The starting design is a nanobody that lies across the β-sheet of bacterial small ribosomal subunit protein bS6 and an adjoining loop.

Target sequence: MAENGRHEYELVYILHPDMDEEGILALNERLGQIVQEQQGEVTTTELWGRRTLAYPIQKHFEGHYVLHRFLLPPEATGEIDRFLRLNENVLRHLMLRLDK

Starting binder: EVQLQESGGGLVQAGGSLRLSCAASGRTGRLLYTGWFRQAPGKEREFVAEITINGRQMYYADSVKGRFTISRDNAKNTVYLQMNSLKPEDTAVYYCAAELLTPDATVYWGQGTQVTVSS

Computed backbone of the complex, before any changes:
């Protein structure tokens, strides 16, 4: 059952290896602002660090993995998806709904 | 533990088609993506295609775009690679791989299935 019309989501994204820590944190903060603007709430942020990819993405052999969990109205997931798709430093992302 | 089992390889004439399957068993609910890689004799293993566990994002190597299609059936925990317009250059052992959603990014590999495209 949704909480206040919100569902729990888990988002993983992989960032361009040349991003520095300041850039990564700024992107994380901007994403948190968008979630909040869409009436959501970020509940978890985990920086999994720079990792060697099993295969190159856009010719990059490494990337920075970030995990978020958040509550978000389901109609707002498109805005999160769009933000990540339009950011050239985001190599890959995956959003999954956790609650049933 | 995740176990991956490929099937569907074989010998086919140029211009033909094959469909590869990758059946996953074990703790499959934490996968990020499942993909296909291939390795020809004397060459490095190369990326072919991948699909996210939610089935909404698919990525392809430039060499196979327009000819290969990846898809998944979550009820069967199976990922498919439909290979059309096959060329002799597609000859390789095809491996299925899946990455777990974990901090160490554990990747599981199948045993591989041979695809041979004759001219």
């Amino acid at each position: 059952m949704a909480e206040n019309g919100r569902h729990e989501y888990e988002l993983v994204y992989i960032l361009h290896p040349d991003m520095d820590e300041e850039g990564i944190l700024a992107l994380n903060e901007r994403l948190g602002q968008i979630v909040q603007e869409q009436q959501g709430e970020v509940t978890t942020t985990e920086l999994w660090g720079r990792r060697t990819l099993a295969y190159p993405i856009q010719k990059h052999f490494e990337g920075h993995y970030v995990l978020h969990r958040f509550l978000l109205p389901p109609e707002a997931t498109g805005e999160i998806d769009r933000f990540l798709r339009l950011n050239e430093n985001v190599l890959r992302h995956l959003m999954l709904r956790l609650d049933k | 533990e995740v176990q991956l089992q490929e099937s569907g390889g074989g010998l086919v004439q140029a211009g033909g088609s094959l469909r590869l399957s990758c059946a996953a068993s074990g703790r499959t609910g934490r996968l990020l993506y499942t993909g296909w890689f291939r390795q020809a004799p004397g060459k490095e293993r190369e990326f072919v295609a991948e699909i996210t566990i939610n089935g909404r994002q698919m990525y392809y190597a430039d060499s196979v775009k327009g000819r290969f299609t990846i898809s998944r059936d979550n009820a069967k925990n199976t990922v498919y690679l439909q290979m059309n317009s096959l060329k002799p250059e597609d000859t390789a052992v095809y491996y299925c791989a899946a990455e777990l959603l974990t901090p160490d990014a554990t990747v599981y590999w199948g045993q591989g299935t041979q695809v041979t495209v004759s001219s």

All structures and binding outcomes here are computed predictions, not measurements. Numbering is sequential along each chain and follows no antibody scheme.

In the binder's CDR1, Arg30 forms a salt bridge with target Glu10, close to the like-charged target Arg69, while Leu32 and Tyr33 meet target Val12 and Arg92. CDR2 runs along the target strand from Arg92 to Leu96, and its Glu50 pairs with target Arg92 and hydrogen-bonds to target Tyr55. The binder's framework residues Phe37 and Phe47 rest against that same tyrosine. CDR3 reaches target Val12, Trp48, Arg51 and Tyr65.

Each round mutates the template, the best binder so far, and only improvements are carried forward.

## Round 1

With Arg30Asn/Gln57Pro/Leu101Tyr, the binder is predicted to underperform the template. Arg30 supplies the salt bridge to target Glu10, Gln57 a hydrogen bond to the target's His93 backbone, and Leu101 contact with target Val12 and Trp48. The mutant cannot be placed reliably, and no single mutation can be blamed.

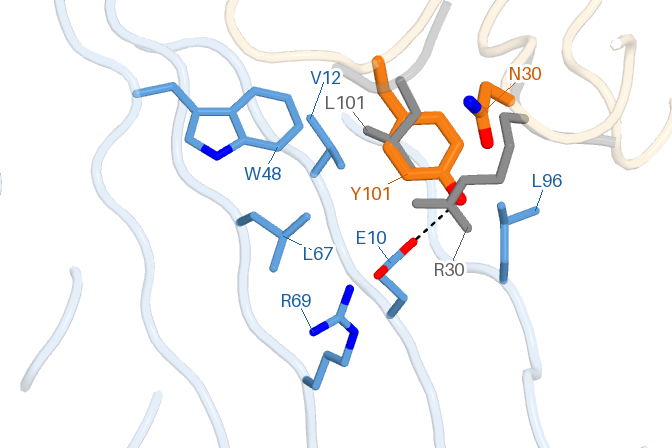
Leu101Tyr and Arg30Asn near target Glu10, Val12 and Trp48, with old side chains gray, new ones orange and target residues blue. Only one of the repeated predictions is pictured each time, with dashes for its possible hydrogen bonds; the text follows the consensus of the predictions, so the two can differ.

## Round 2

Glu99Leu is likely a wash. Glutamate's hydrogen bond to target Tyr65 gives way to a glancing touch, suggesting that the bond contributes little overall.

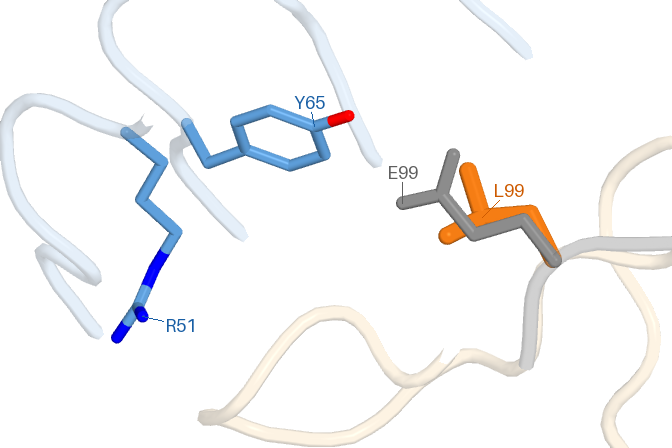
Glu99Leu beside target Arg51 and Tyr65.

## Round 3

Carrying Asn54Asp, the binder is expected to bind like the template. Aspartate stays against target Leu94 but lacks the amide donor and loses the hydrogen bond to the target's Met95 backbone. Binder Leu32 also leaves target Val12, without evident cost.

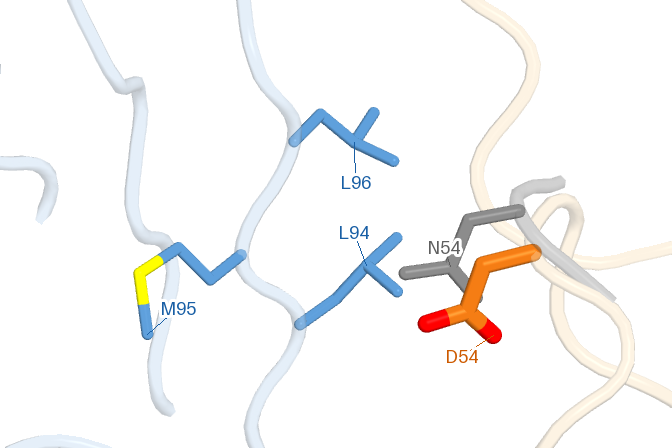
Asn54Asp beside target Leu94, Met95 and Leu96.

## Round 4

According to the prediction, Thr102Val makes the binder no better or worse at holding the target. Threonine only grazes target Trp48 and Arg51. Valine gains a hydrogen bond to that arginine through its backbone, apparently too little to matter.

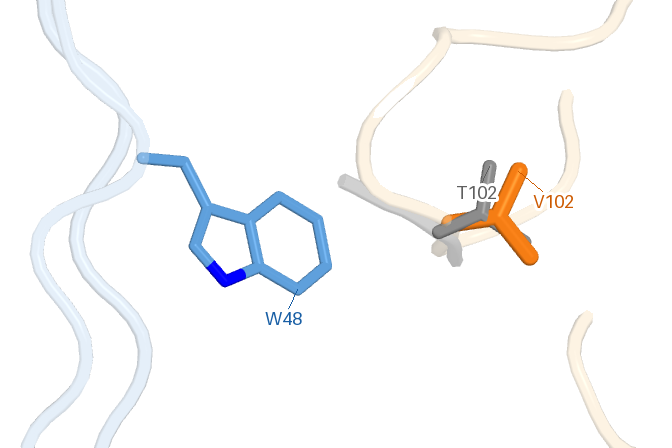
Thr102Val near target Trp48.

## Round 5

Incorporating Tyr33Leu is predicted to reduce affinity. Tyrosine lies against target Arg92, and a flat ring may suit arginine better than a branched chain does, although the mutant's placement is too uncertain to confirm this.

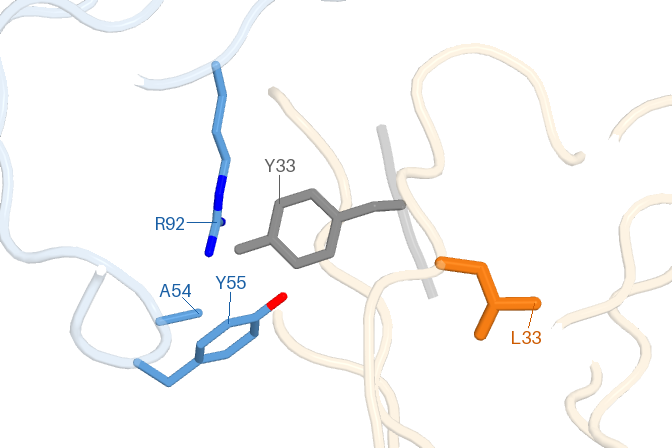
Tyr33Leu near target Ala54, Tyr55 and Arg92.

## Round 6

With Asn54Lys, computed affinity worsens. The compact asparagine touches target Leu94 and bonds to the target's Met95 backbone. A long, charged lysine may not fit there, but no dependable structure emerges.

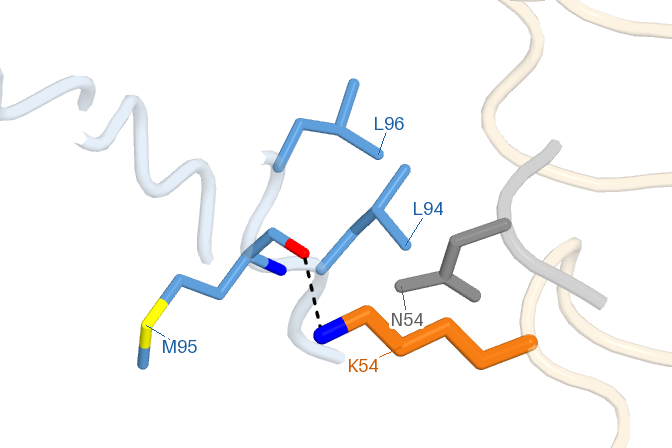
Asn54Lys beside target Leu94, Met95 and Leu96.

## Round 7

The Tyr59Leu binder is predicted to perform like the template. Leucine gives up tyrosine's contact with target Arg92 and finds no lasting partner, and binder Leu32 parts from target Val12. This ring seems more dispensable than the one at binder position 33.

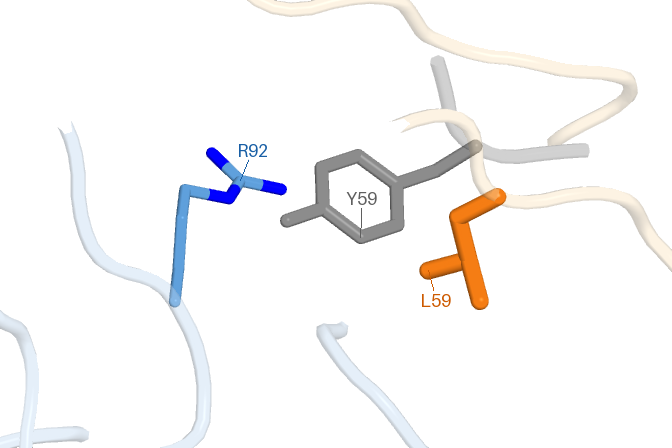
Tyr59Leu near target Arg92.

## Round 8

Glu99Leu/Ala105Ile/Val107Gly is likely an improvement, and it becomes the template. Position 99 trades its hydrogen bond to target Tyr65 for a nonpolar seat on target Ala54, Tyr55 and Ile57. Positions 105 and 107 still only brush target Arg51 and Ala54, respectively. Binder Phe37, Ala97 and Leu101 gain contact with target Pro56, Tyr55 and Tyr65, while binder Asn54 leaves target Leu94 and Gln57 loses its backbone bond to target His93.

Since Glu99Leu alone is neutral, one or both companions probably help the loop settle differently, perhaps through glycine's flexibility.

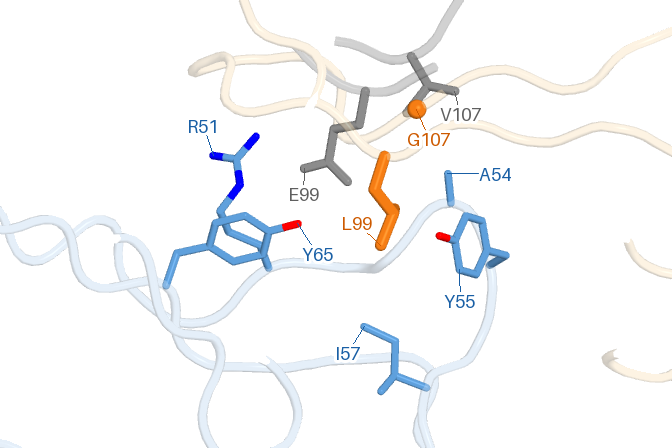
Glu99Leu and Val107Gly near target Ala54, Tyr55, Ile57 and Tyr65.

## Round 9

Carrying Asn54Tyr, the binder is expected to bind far worse than the template. Asparagine now rests on target Leu96, whereas the mutant has no trustworthy placement. Taken with lysine and aspartate, this suggests limited room.

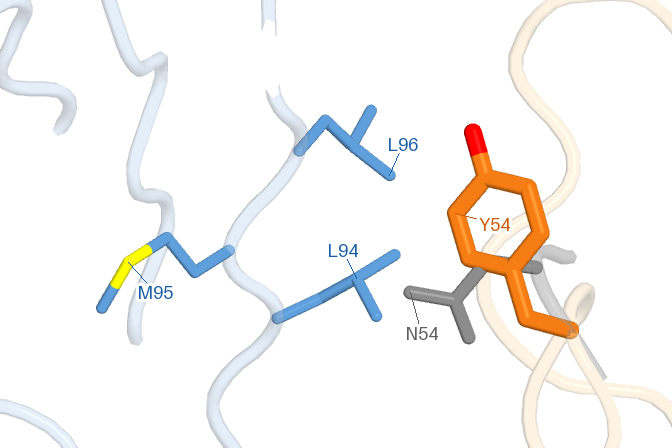
Asn54Tyr beside target Leu94, Met95 and Leu96.

## Round 10

According to the prediction, Thr102Asp makes the binder far better at holding the target, and it joins the template. Faint contact with target Trp48 and Arg51 becomes a hydrogen bond from the binder's backbone to that arginine, while binder Thr106 leaves target Leu53. Valine makes the same bond on the earlier template without benefit, so the gain may reflect attraction between opposite charges, though no salt bridge is modelled.

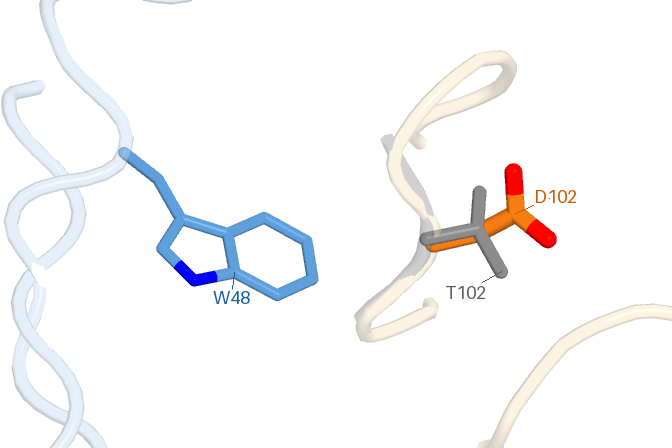
Thr102Asp near target Trp48.

## Round 11

Incorporating Leu99Pro/Leu101Phe/Ile105Lys is predicted to reduce affinity sharply. Proline keeps target Ala54 and Tyr55 but loses Ile57. Phenylalanine spreads from target Trp48 to Val12, Tyr65 and Leu67, and lysine gives up a marginal touch on target Arg51. Binder Thr106 loses its hold on target Arg51 and the Thr52 and Ala54 backbone. A disturbed CDR3 may outweigh the gains, which include backbone bonds to target His93 and Met95.

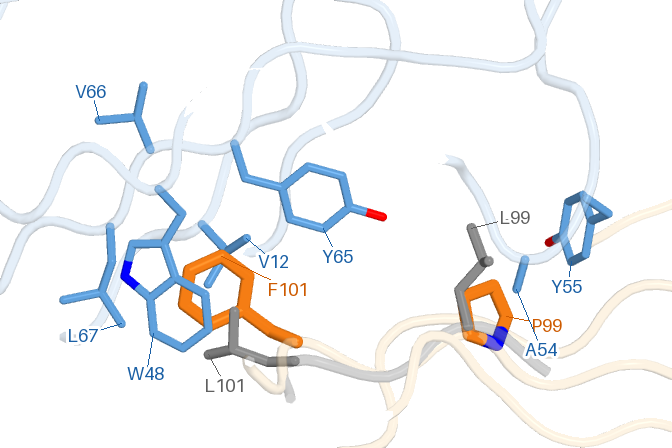
Leu101Phe and Leu99Pro near target Val12, Trp48, Ala54 and Tyr55.

## Round 12

With Leu32Tyr/Leu100Met/Thr106Glu, modelled affinity worsens. Tyrosine keeps target Val12 and Leu94, adds Leu96 and hydrogen-bonds to Glu10. Methionine, like leucine, merely skims target Tyr65. Glutamate touches target Thr52 and Ala54 but forfeits threonine's bonds to their backbone and its contact with target Arg51, a plausible cause that this round does not isolate.

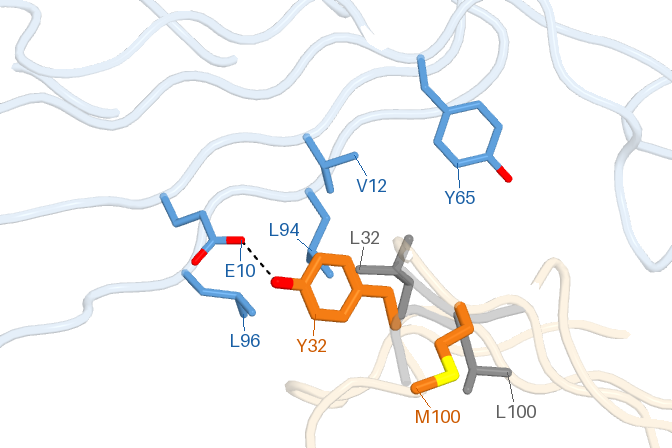
Leu32Tyr and Leu100Met near target Glu10, Val12, Tyr65 and Leu94.

## Round 13

The Pro103Ser binder is predicted to underperform the template. Its backbone still bonds to target Arg51, but contact with target Trp48 disappears. Proline rings stack well on aromatic faces, which small, polar serine presumably cannot imitate.

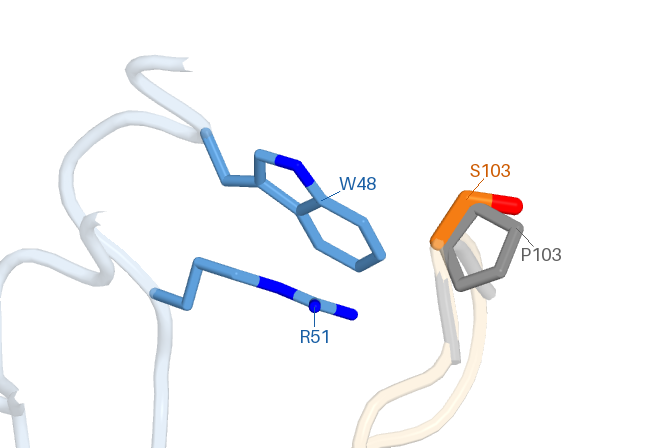
Pro103Ser beside target Trp48 and Arg51.

## Round 14

Asn54Thr/Leu101Gly/Pro103Tyr is likely a large setback. Threonine and glycine scarcely reach target Leu96 and Trp48, their predecessors' respective partners, while tyrosine preserves proline's contacts. Binder Leu99 loses target Ile57, and Asp102 its bond to target Arg51. New contacts with target His93 and Tyr65 seem not to compensate, perhaps because glycine leaves a gap.

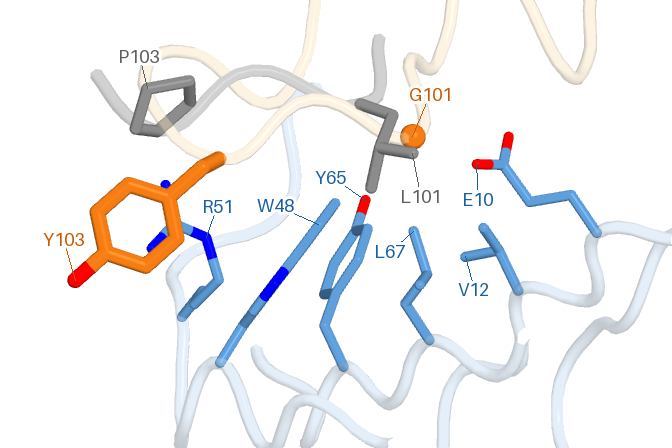
Leu101Gly and Pro103Tyr near target Val12, Trp48, Arg51 and Tyr65.

## Round 15

Carrying Asp104Glu, the binder is expected to bind like the template. Both acids sit at the fringe of target Arg51, so the charge is preserved and the extra length adds no contact.

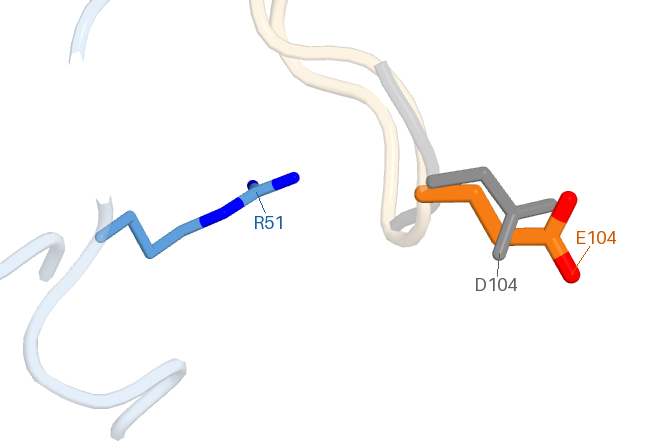
Asp104Glu near target Arg51.

## Round 16

According to the prediction, Leu101Tyr/Asp102Trp/Thr106Ile makes the binder far worse at holding the target. Position 101 moves from target Trp48 to Val12 and a hydrogen bond with Glu10. Position 102 takes up target Trp48 but loses its charge and its bond to target Arg51. Isoleucine, lacking a hydroxyl, drops the bonds to the target's Thr52 and Ala54 backbone. CDR1 contacts also shift and binder Glu50 releases target Tyr55, suggesting broad disruption.

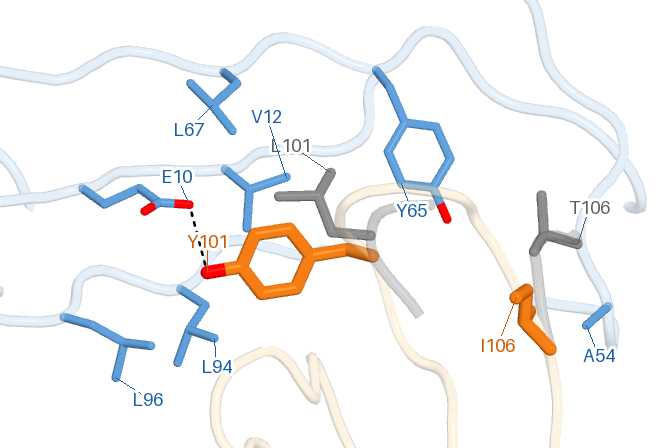
Leu101Tyr and Thr106Ile near target Glu10, Val12 and Ala54.

## Round 17

Incorporating Leu99Phe is predicted to reduce affinity greatly. The ring keeps target Ala54 and Tyr55 and adds Ile14, Leu53 and Tyr65, but loses Ile57. Although backbone bonds form to target His93 and Met95, binder Phe37 and Thr106 leave target Pro56 and Arg51, and binder Trp109 loses its bond to the target's Ala54 backbone. The extra bulk may wedge these neighbours away.

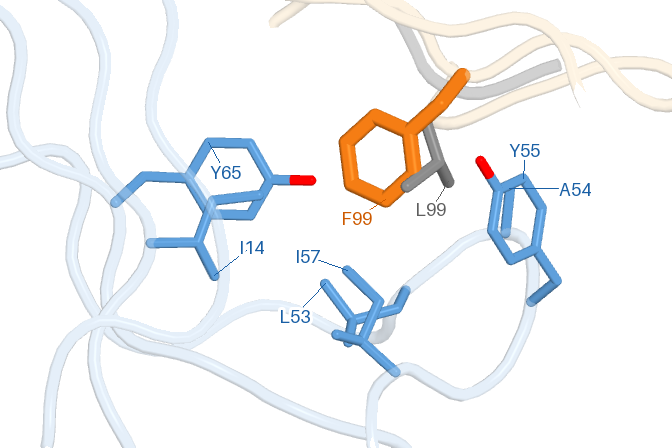
Leu99Phe among target Ile14, Leu53, Ala54, Tyr55, Ile57 and Tyr65.

## Round 18

With Tyr33Phe, computed affinity improves, and the mutation is kept. Both rings lie against target Arg92 and Leu94, and binder Asn54 regains its bond to the target's Met95 backbone. Given the leucine result, the site seems to want the ring, while the hydroxyl may be costly to bury.

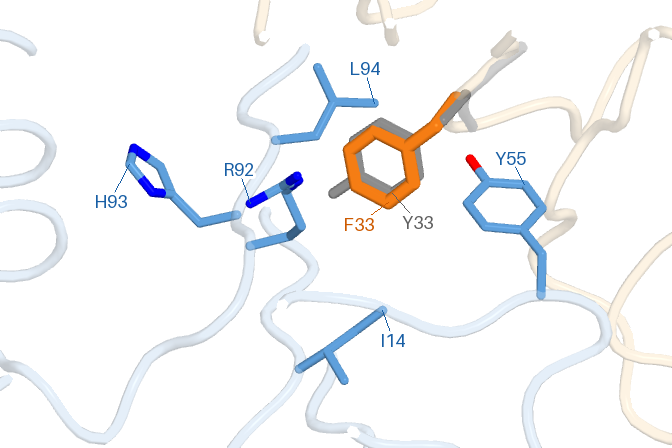
Tyr33Phe near target Tyr55, Arg92, His93 and Leu94.

## What the target wants

The best design carries Tyr33Phe/Glu99Leu/Thr102Asp/Ala105Ile/Val107Gly. It is predicted to bind far better than the starting design, with a confidently modelled interface.

Final binder: EVQLQESGGGLVQAGGSLRLSCAASGRTGRLLFTGWFRQAPGKEREFVAEITINGRQMYYADSVKGRFTISRDNAKNTVYLQMNSLKPEDTAVYYCAALLLDPDITGYWGQGTQVTVSS

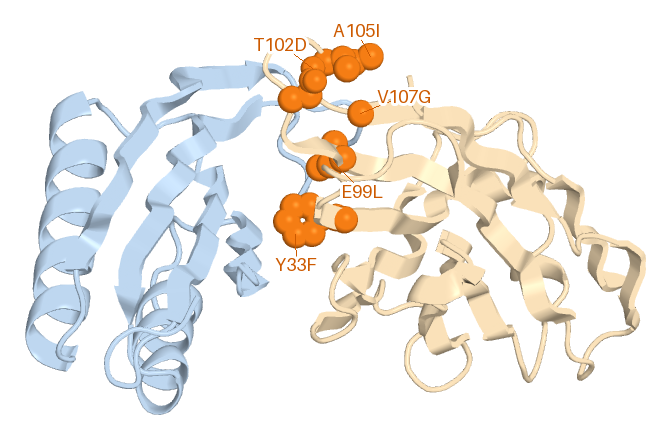
The final complex, with the target pale blue, the binder pale orange and mutated side chains as orange spheres.

The predictions favor a CDR3 fitted closely to the target from Trp48 to Ile57. In the binder, this means leucine at 99, introduced together with Ile105 and Gly107, and aspartate at 102 near target Arg51. Proline at 103 covers target Trp48. Combined mutations suggest, less firmly, keeping binder Leu101 against that tryptophan and Thr106 for its bonds to the target backbone.

Along the sheet, the predictions favor phenylalanine at binder position 33 and a compact asparagine or aspartate at 54. Binder Phe37, Glu50, Ala97 and Trp109 surround target Tyr55, and binder Arg30 and Glu50 supply salt bridges, though none of these is tested alone. Binder positions 59 and 104 tolerate the changes tried.

The changes to avoid, by these predictions, are long or bulky side chains at binder position 54, phenylalanine at 99, loss of the ring at 33 or 103, and combinations that dislodge Thr106. Added contacts appear to be of little use when they displace CDR3 from the target's loop.